Interviewer: How does a nanobody grip a surface where a strand edge runs beside a helix, and greasy side chains lie among charged ones? That is the problem posed by this site on a RelE/ParE family toxin of a type II toxin-antitoxin system.

The target sequence is: MYSLEVERSCEAVIRKRCKKNKVLREALEKKIKQVLVNPHAFKPLRAPLENTWRVHILGSFVLIYDIDEKRKVVRLLKFAHHDEAYD

The starting nanobody is: EVQLVESGGGLVQPGGSLRLSCTASGMKFPNNTMGWYRQAPGNQRELAATISSDGSTNYADSVKGRFTISRDKNTVYLQMNSLKPEDTAVYYCHLRLGLGGLSLGEYWGQGTQVTVSS

Modelled complex:
Amino acid sequence: MYSLEVERSCEAVIRKRCKKNKVLREALEKKIKQVLVNPHAFKPLRAPLENTWRVHILGSFVLIYDIDEKRKVVRLLKFAHHDEAYD
Amino acid sequence: EVQLVESGGGLVQPGGSLRLSCTASGMKFPNNTMGWYRQAPGNQRELAATISSDGSTNYADSVKGRFTISRDKNTVYLQMNSLKPEDTAVYYCHLRLGLGGLSLGEYWGQGTQVTVSS
């Protein structure tokens, strides 16, 4: 199982959006746990975001991360609404 | 990989003291709770004490006033004073991970034996 790091801005968005939304919080918890077990199981992004992956949360949100394989670390880079994630 | 390395257990007489330590390695999480659970033979694993990354502590009633939990970054310490035979158990270091209010899982140490016997 991989260790977890998070970009400061990503953590702030997670905290804000999940604070009073139990359904989103539980869905994100489940998905992050799945990523930590097998981070390569989800859809990789193409250049210029090579070495990044994405996973969908409740159809409305996306979580974007990269993998430091040498350290066995997943780094959460962005949590955003689907319409804004790929700008 | 996340690893929890415990130390400090042993054999002590009633009224004695021990200090347990546990270091978490291989990961960094913004919000976490570290602590100690214990399991005596024939019993379920039960909470002894926890300390969160913000410094908040929680103690089982059975150890309040005798045990003191503290932490320095990713190392947690349990000072156990006035030990009683009923404190005899395997003590497990425990790490619960959080992130932005999420609960993301838990990790366990291998356990260290504490025996309180005359």

Designer: Every structure and binding effect here is predicted from computer models, not measured. Numbering runs sequentially along each chain, not by an antibody scheme. The binder's CDR1 lies along the target's strand at S3 to V6, while CDR3 reaches the helical residues from E11 to I32.

Interviewer: Take G101P, in CDR3, where the glycine only grazes the target's R15, R25 and E29. What is your best estimate: does it strengthen, weaken or preserve binding?

Designer: Strengthens, by this estimate, so the edit is kept. The proline rests against the target's R15 and C18, though the binder's G100 loses a backbone hydrogen bond to the target's E11. The ring probably adds contact surface and stiffens the loop.

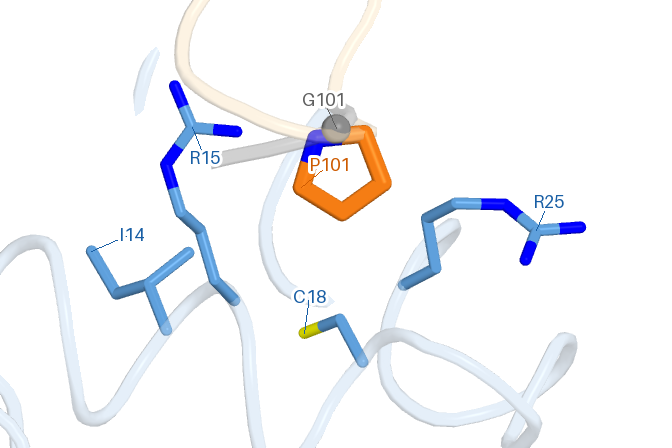
G101P near the target's R15 and C18, with the old residue gray, the new one orange and target residues blue. The close-ups each come from a single predicted structure, whose polar contacts are dashed; the text follows the consensus of the predictions, so the two can differ.

Interviewer: The neighboring L102 nestles among the target's I14, C18, R25, L28 and E29. If we make L102I, do we lose affinity?

Designer: Yes, predicted affinity falls sharply, and proline remains the only change. Isoleucine reaches the same residues, but contacts elsewhere go, including a backbone hydrogen bond between the binder's K28 and the target's L4. Branching closer to the backbone may shift how the binder sits.

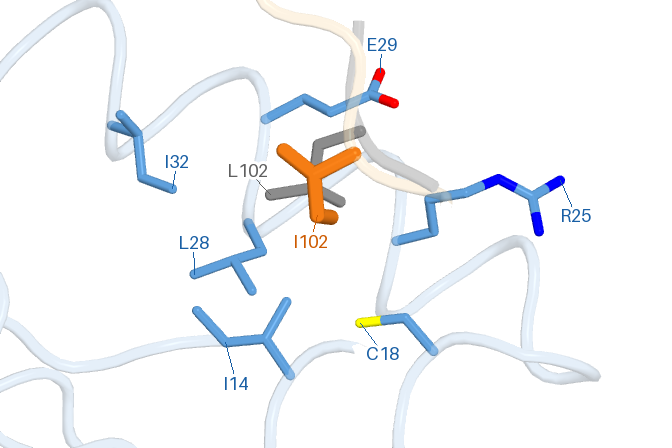
L102I among the target's I14, C18, R25, L28 and E29.

Interviewer: In CDR3, L99 touches the target's L4, V6 and E11. Is the L99V variant a stronger binder?

Designer: No, it's predicted to be weaker, so leucine stays. Valine keeps the target's V6 and E11 but loses L4, presumably because it is too short.

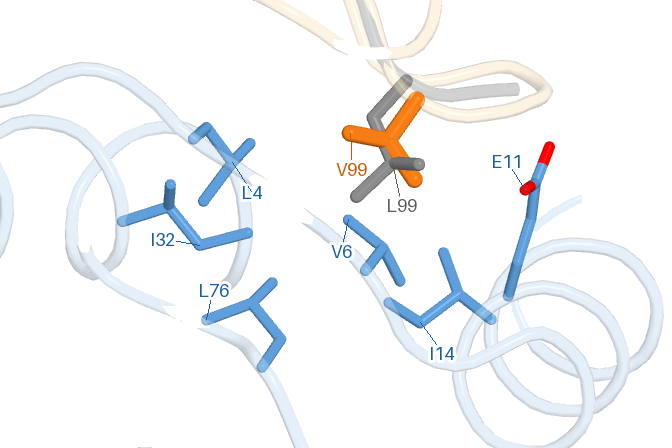
L99V beside the target's L4, V6 and E11.

Interviewer: In the best design so far, N31 of CDR1 hydrogen-bonds to the target's R15. How would binding shift with N31S?

Designer: The model says it would strengthen, and serine is carried forward. Yet serine makes no lasting target contact, and the binder's P101 and L102 both lose the target's C18. The contacts don't explain this gain.

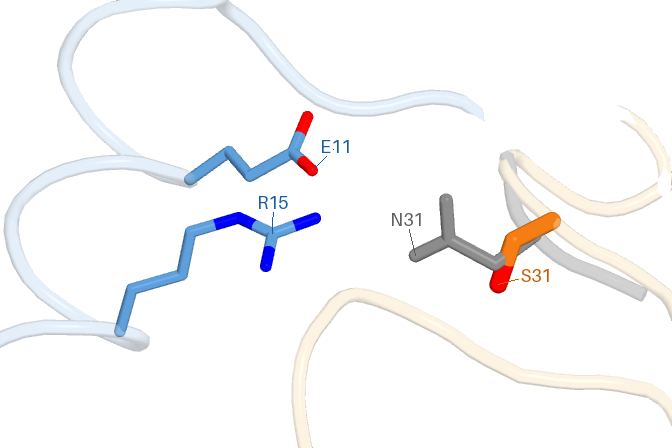
N31S near the target's E11 and R15.

Interviewer: Suppose G26K/G105Y were introduced. G26 in CDR1 brushes the target's S3, and G105 in CDR3 brushes its K33. What would happen to binding?

Designer: It is predicted to improve, and both edits are kept. The lysine finds no steady partner, while the tyrosine lies against the target's M1 and K33. The binder's K28 also gains a salt bridge to the target's E5. A broad ring suits those long side chains, but this round cannot divide the credit.

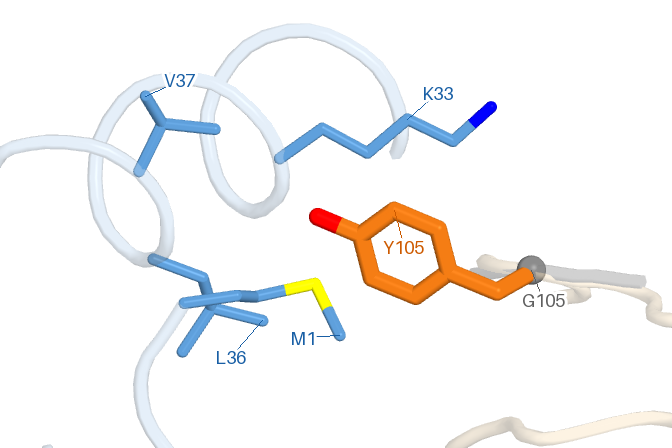
G105Y near the target's M1, K33, L36 and V37.

Interviewer: S103 in CDR3 makes a backbone hydrogen bond to the target's E29. Is S103Y harmful or helpful?

Designer: Harmful, by prediction, so serine stays. The backbone bond survives, but the ring adds no contact, and the binder's M27 loses the target's S3. The extra bulk may be a burden with nothing to offset it.

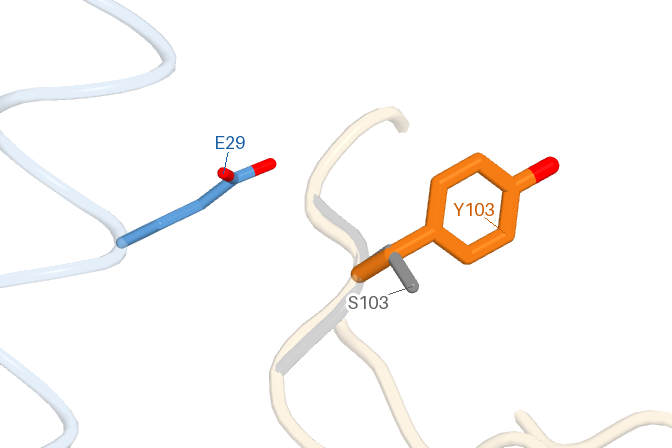
S103Y beside the target's E29.

Interviewer: L97, in CDR3, has no steady contact with the target. Would you estimate that L97V strengthens, weakens or preserves binding?

Designer: Weakens it greatly, by this estimate, and we keep leucine. Valine makes no steady contact either, yet the binder's M27 loses the target's M1 and S3, and its K28 loses a backbone bond to S3. The leucine may support the loops from within.

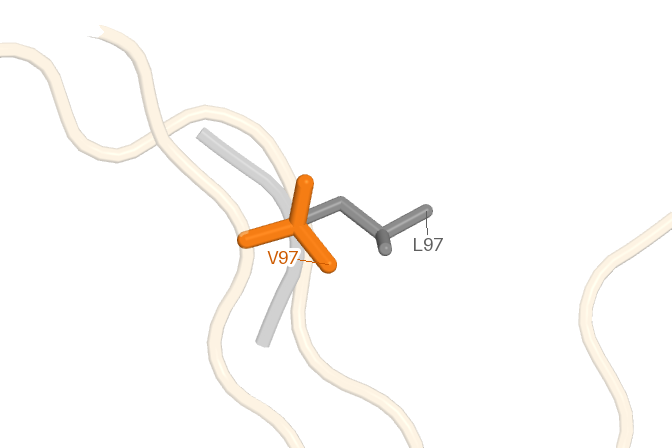
L97V, with no target residue close enough to be drawn.

Interviewer: M27 in CDR1 leans on the target's M1 and S3, and S103 has its backbone bond to the target's E29. Does M27Q/S103Y cost affinity?

Designer: Yes, computed affinity falls, and neither edit is kept. Glutamine hydrogen-bonds to the target's S3 but gives up M1, and tyrosine keeps the backbone bond. S103Y is unfavorable alone, so glutamine's own effect is unclear.

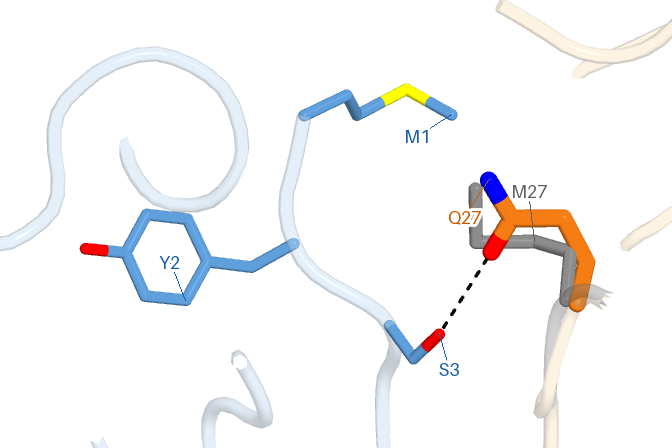
M27Q beside the target's M1, Y2 and S3.

Interviewer: F29 in CDR1 touches the target's L4 and L36. Does F29I make a stronger binder?

Designer: No, a far weaker one in the model, so phenylalanine stays. Isoleucine holds the target's L4 but loses L36, and the binder's M27 comes away from the target too. The ring seems needed to span strand and helix.

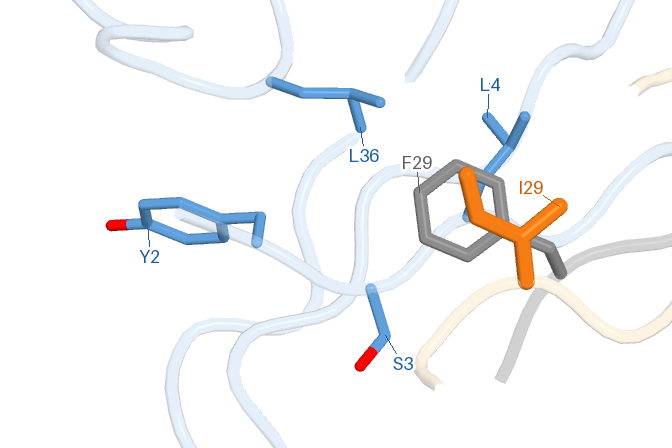
F29I near the target's S3, L4 and L36.

Interviewer: Y105 lies against the target's M1 and K33. How would binding shift if Y105G restored the glycine?

Designer: It is expected to weaken greatly, so tyrosine stays. Glycine has no lasting contact, and the binder's M27 and K28 lose contacts as well. Since K26 is still present, this suggests the tyrosine drove the pair's gain.

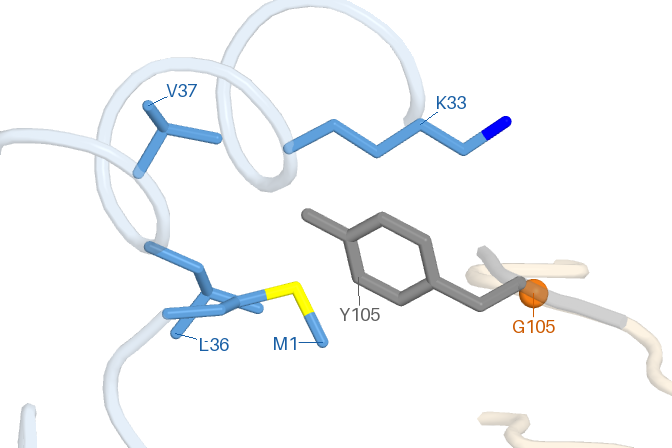
Y105G near the target's M1, K33, L36 and V37.

Interviewer: Suppose F29L replaced the ring that touches the target's L4 and L36. What happens to binding?

Designer: It weakens sharply in the prediction, and the edit is dropped. Leucine only skims the target's L4 and misses L36. As with isoleucine, being greasy is apparently not enough without the ring's size and shape.

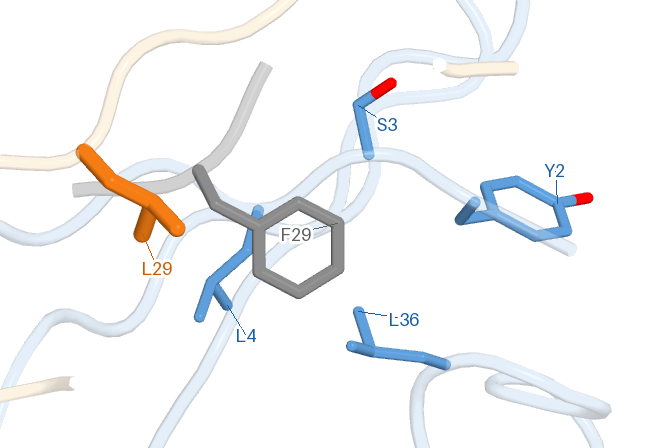
F29L near the target's S3, L4 and L36.

Interviewer: M27 touches the target's M1 and S3, and Y105 its M1 and K33. Is M27Q/Y105G harmful or helpful?

Designer: Very harmful, by prediction, and both are set aside. The model cannot place this binder reliably, so there are no contacts to read. Both side chains covering the target's M1 are replaced, but Y105G alone already brings a large loss.

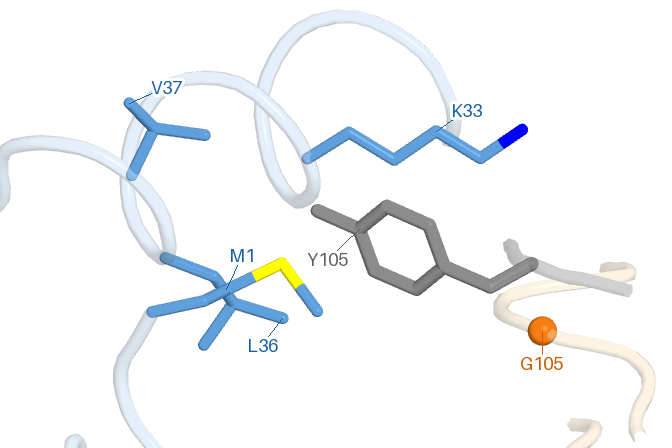
Y105G near the target's M1 and K33.

Interviewer: L102 now sits among the target's I14, R25, L28 and E29. What is your estimate for binding with L102E?

Designer: Much weaker, by this estimate, so leucine stays. No dependable binding arrangement emerges. Despite the target's R25 nearby, a carboxylate probably suffers beside its greasy I14 and L28 and acidic E29. Given the isoleucine result, both shape and hydrophobicity seem to matter.

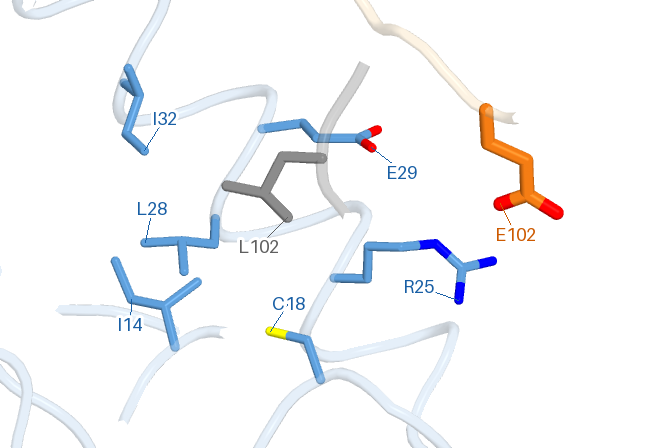
L102E laid onto the earlier design's pose, among the target's I14, R25, L28 and E29.

Interviewer: L97 has no steady target partner, and S103 bonds through its backbone to the target's E29. If we make L97V/S103Y, do we lose affinity?

Designer: Yes, predicted affinity drops steeply, and neither is kept. Valine still has no partner and the backbone bond persists, but the binder's K28 loses packing with the target's E5, and its F29 with L36. Each edit is unfavorable alone, and neither appears to rescue the other.

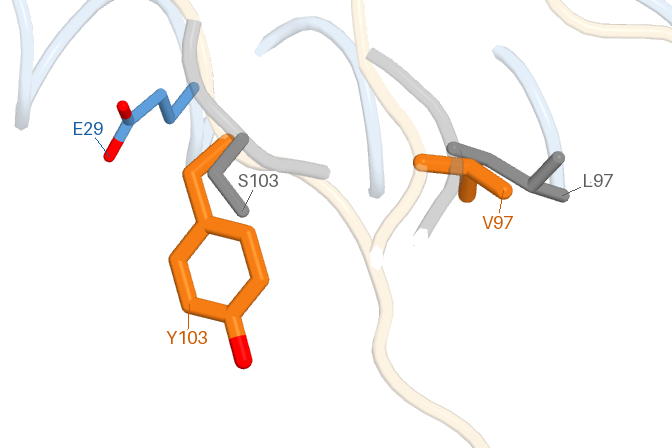
L97V/S103Y, with the target's E29.

Interviewer: F29 spans the target's L4 and L36, while G100 in CDR3 grazes its E11 and R15. Is the F29L/G100Y variant a stronger binder?

Designer: No, it's predicted to be far weaker, and both are discarded. The model settles on no trustworthy complex. F29L could account for that alone, so we learn little about tyrosine at 100.

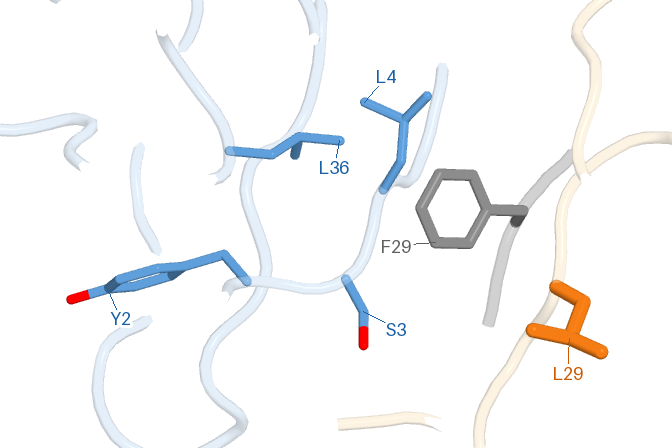
F29L near the target's L4 and L36.

Interviewer: L104 in CDR3 contacts the target's E29, I32 and K33, with a backbone hydrogen bond to K33. How would binding shift with L104V?

Designer: It would weaken greatly by prediction, so leucine stays. The binder's placement becomes uncertain, but plausibly the shorter valine cannot fill the same space against the helix.

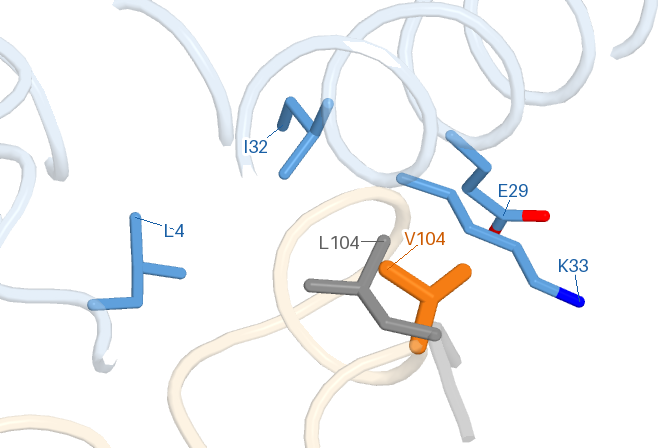
L104V near the target's L4, E29, I32 and K33.

Interviewer: Which design comes out best overall?

Designer: The one carrying G26K/N31S/G101P/G105Y. Its modelled interface is confident, and it is predicted to bind far better than the start.

Its sequence is: EVQLVESGGGLVQPGGSLRLSCTASKMKFPSNTMGWYRQAPGNQRELAATISSDGSTNYADSVKGRFTISRDKNTVYLQMNSLKPEDTAVYYCHLRLGLGPLSLYEYWGQGTQVTVSS

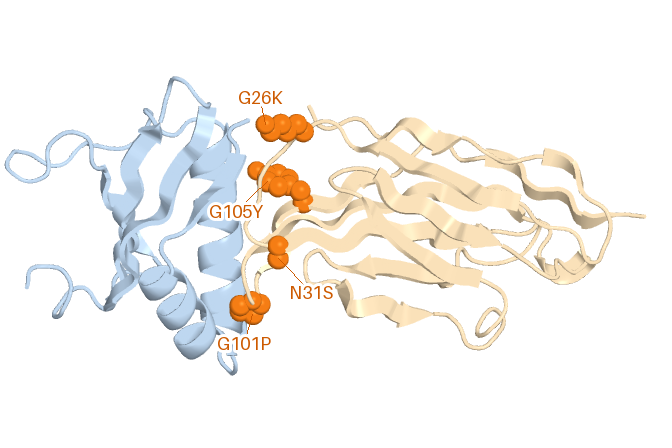
The whole final complex, with the target pale blue, the binder pale orange and side chains that differ from the start as orange spheres.

Interviewer: So what does this target want from a binder?

Designer: The predictions favor shape-matched hydrophobic side chains, backed by a few polar links. In CDR1, they favor the ring of F29 across the target's L4 and L36. Beside it, the binder's K28 bonds to the strand and pairs with the target's E5, while M27 and P30 add packing.

In CDR3, they favor leucine at 99 for the target's L4 and V6, at 102 for its I14 and L28, and at 104 for its I32. Proline suits 101, against the target's R15, and tyrosine suits 105, against its M1 and K33. Serine is preferred at the binder's 31 and 103.

They disfavor swapping those leucines for side chains that branch near the backbone, putting an acid at 102 or tyrosine at 103, and removing the ring at 29 or 105. They also warn against shortening the binder's L97, even though it makes no steady contact with the target.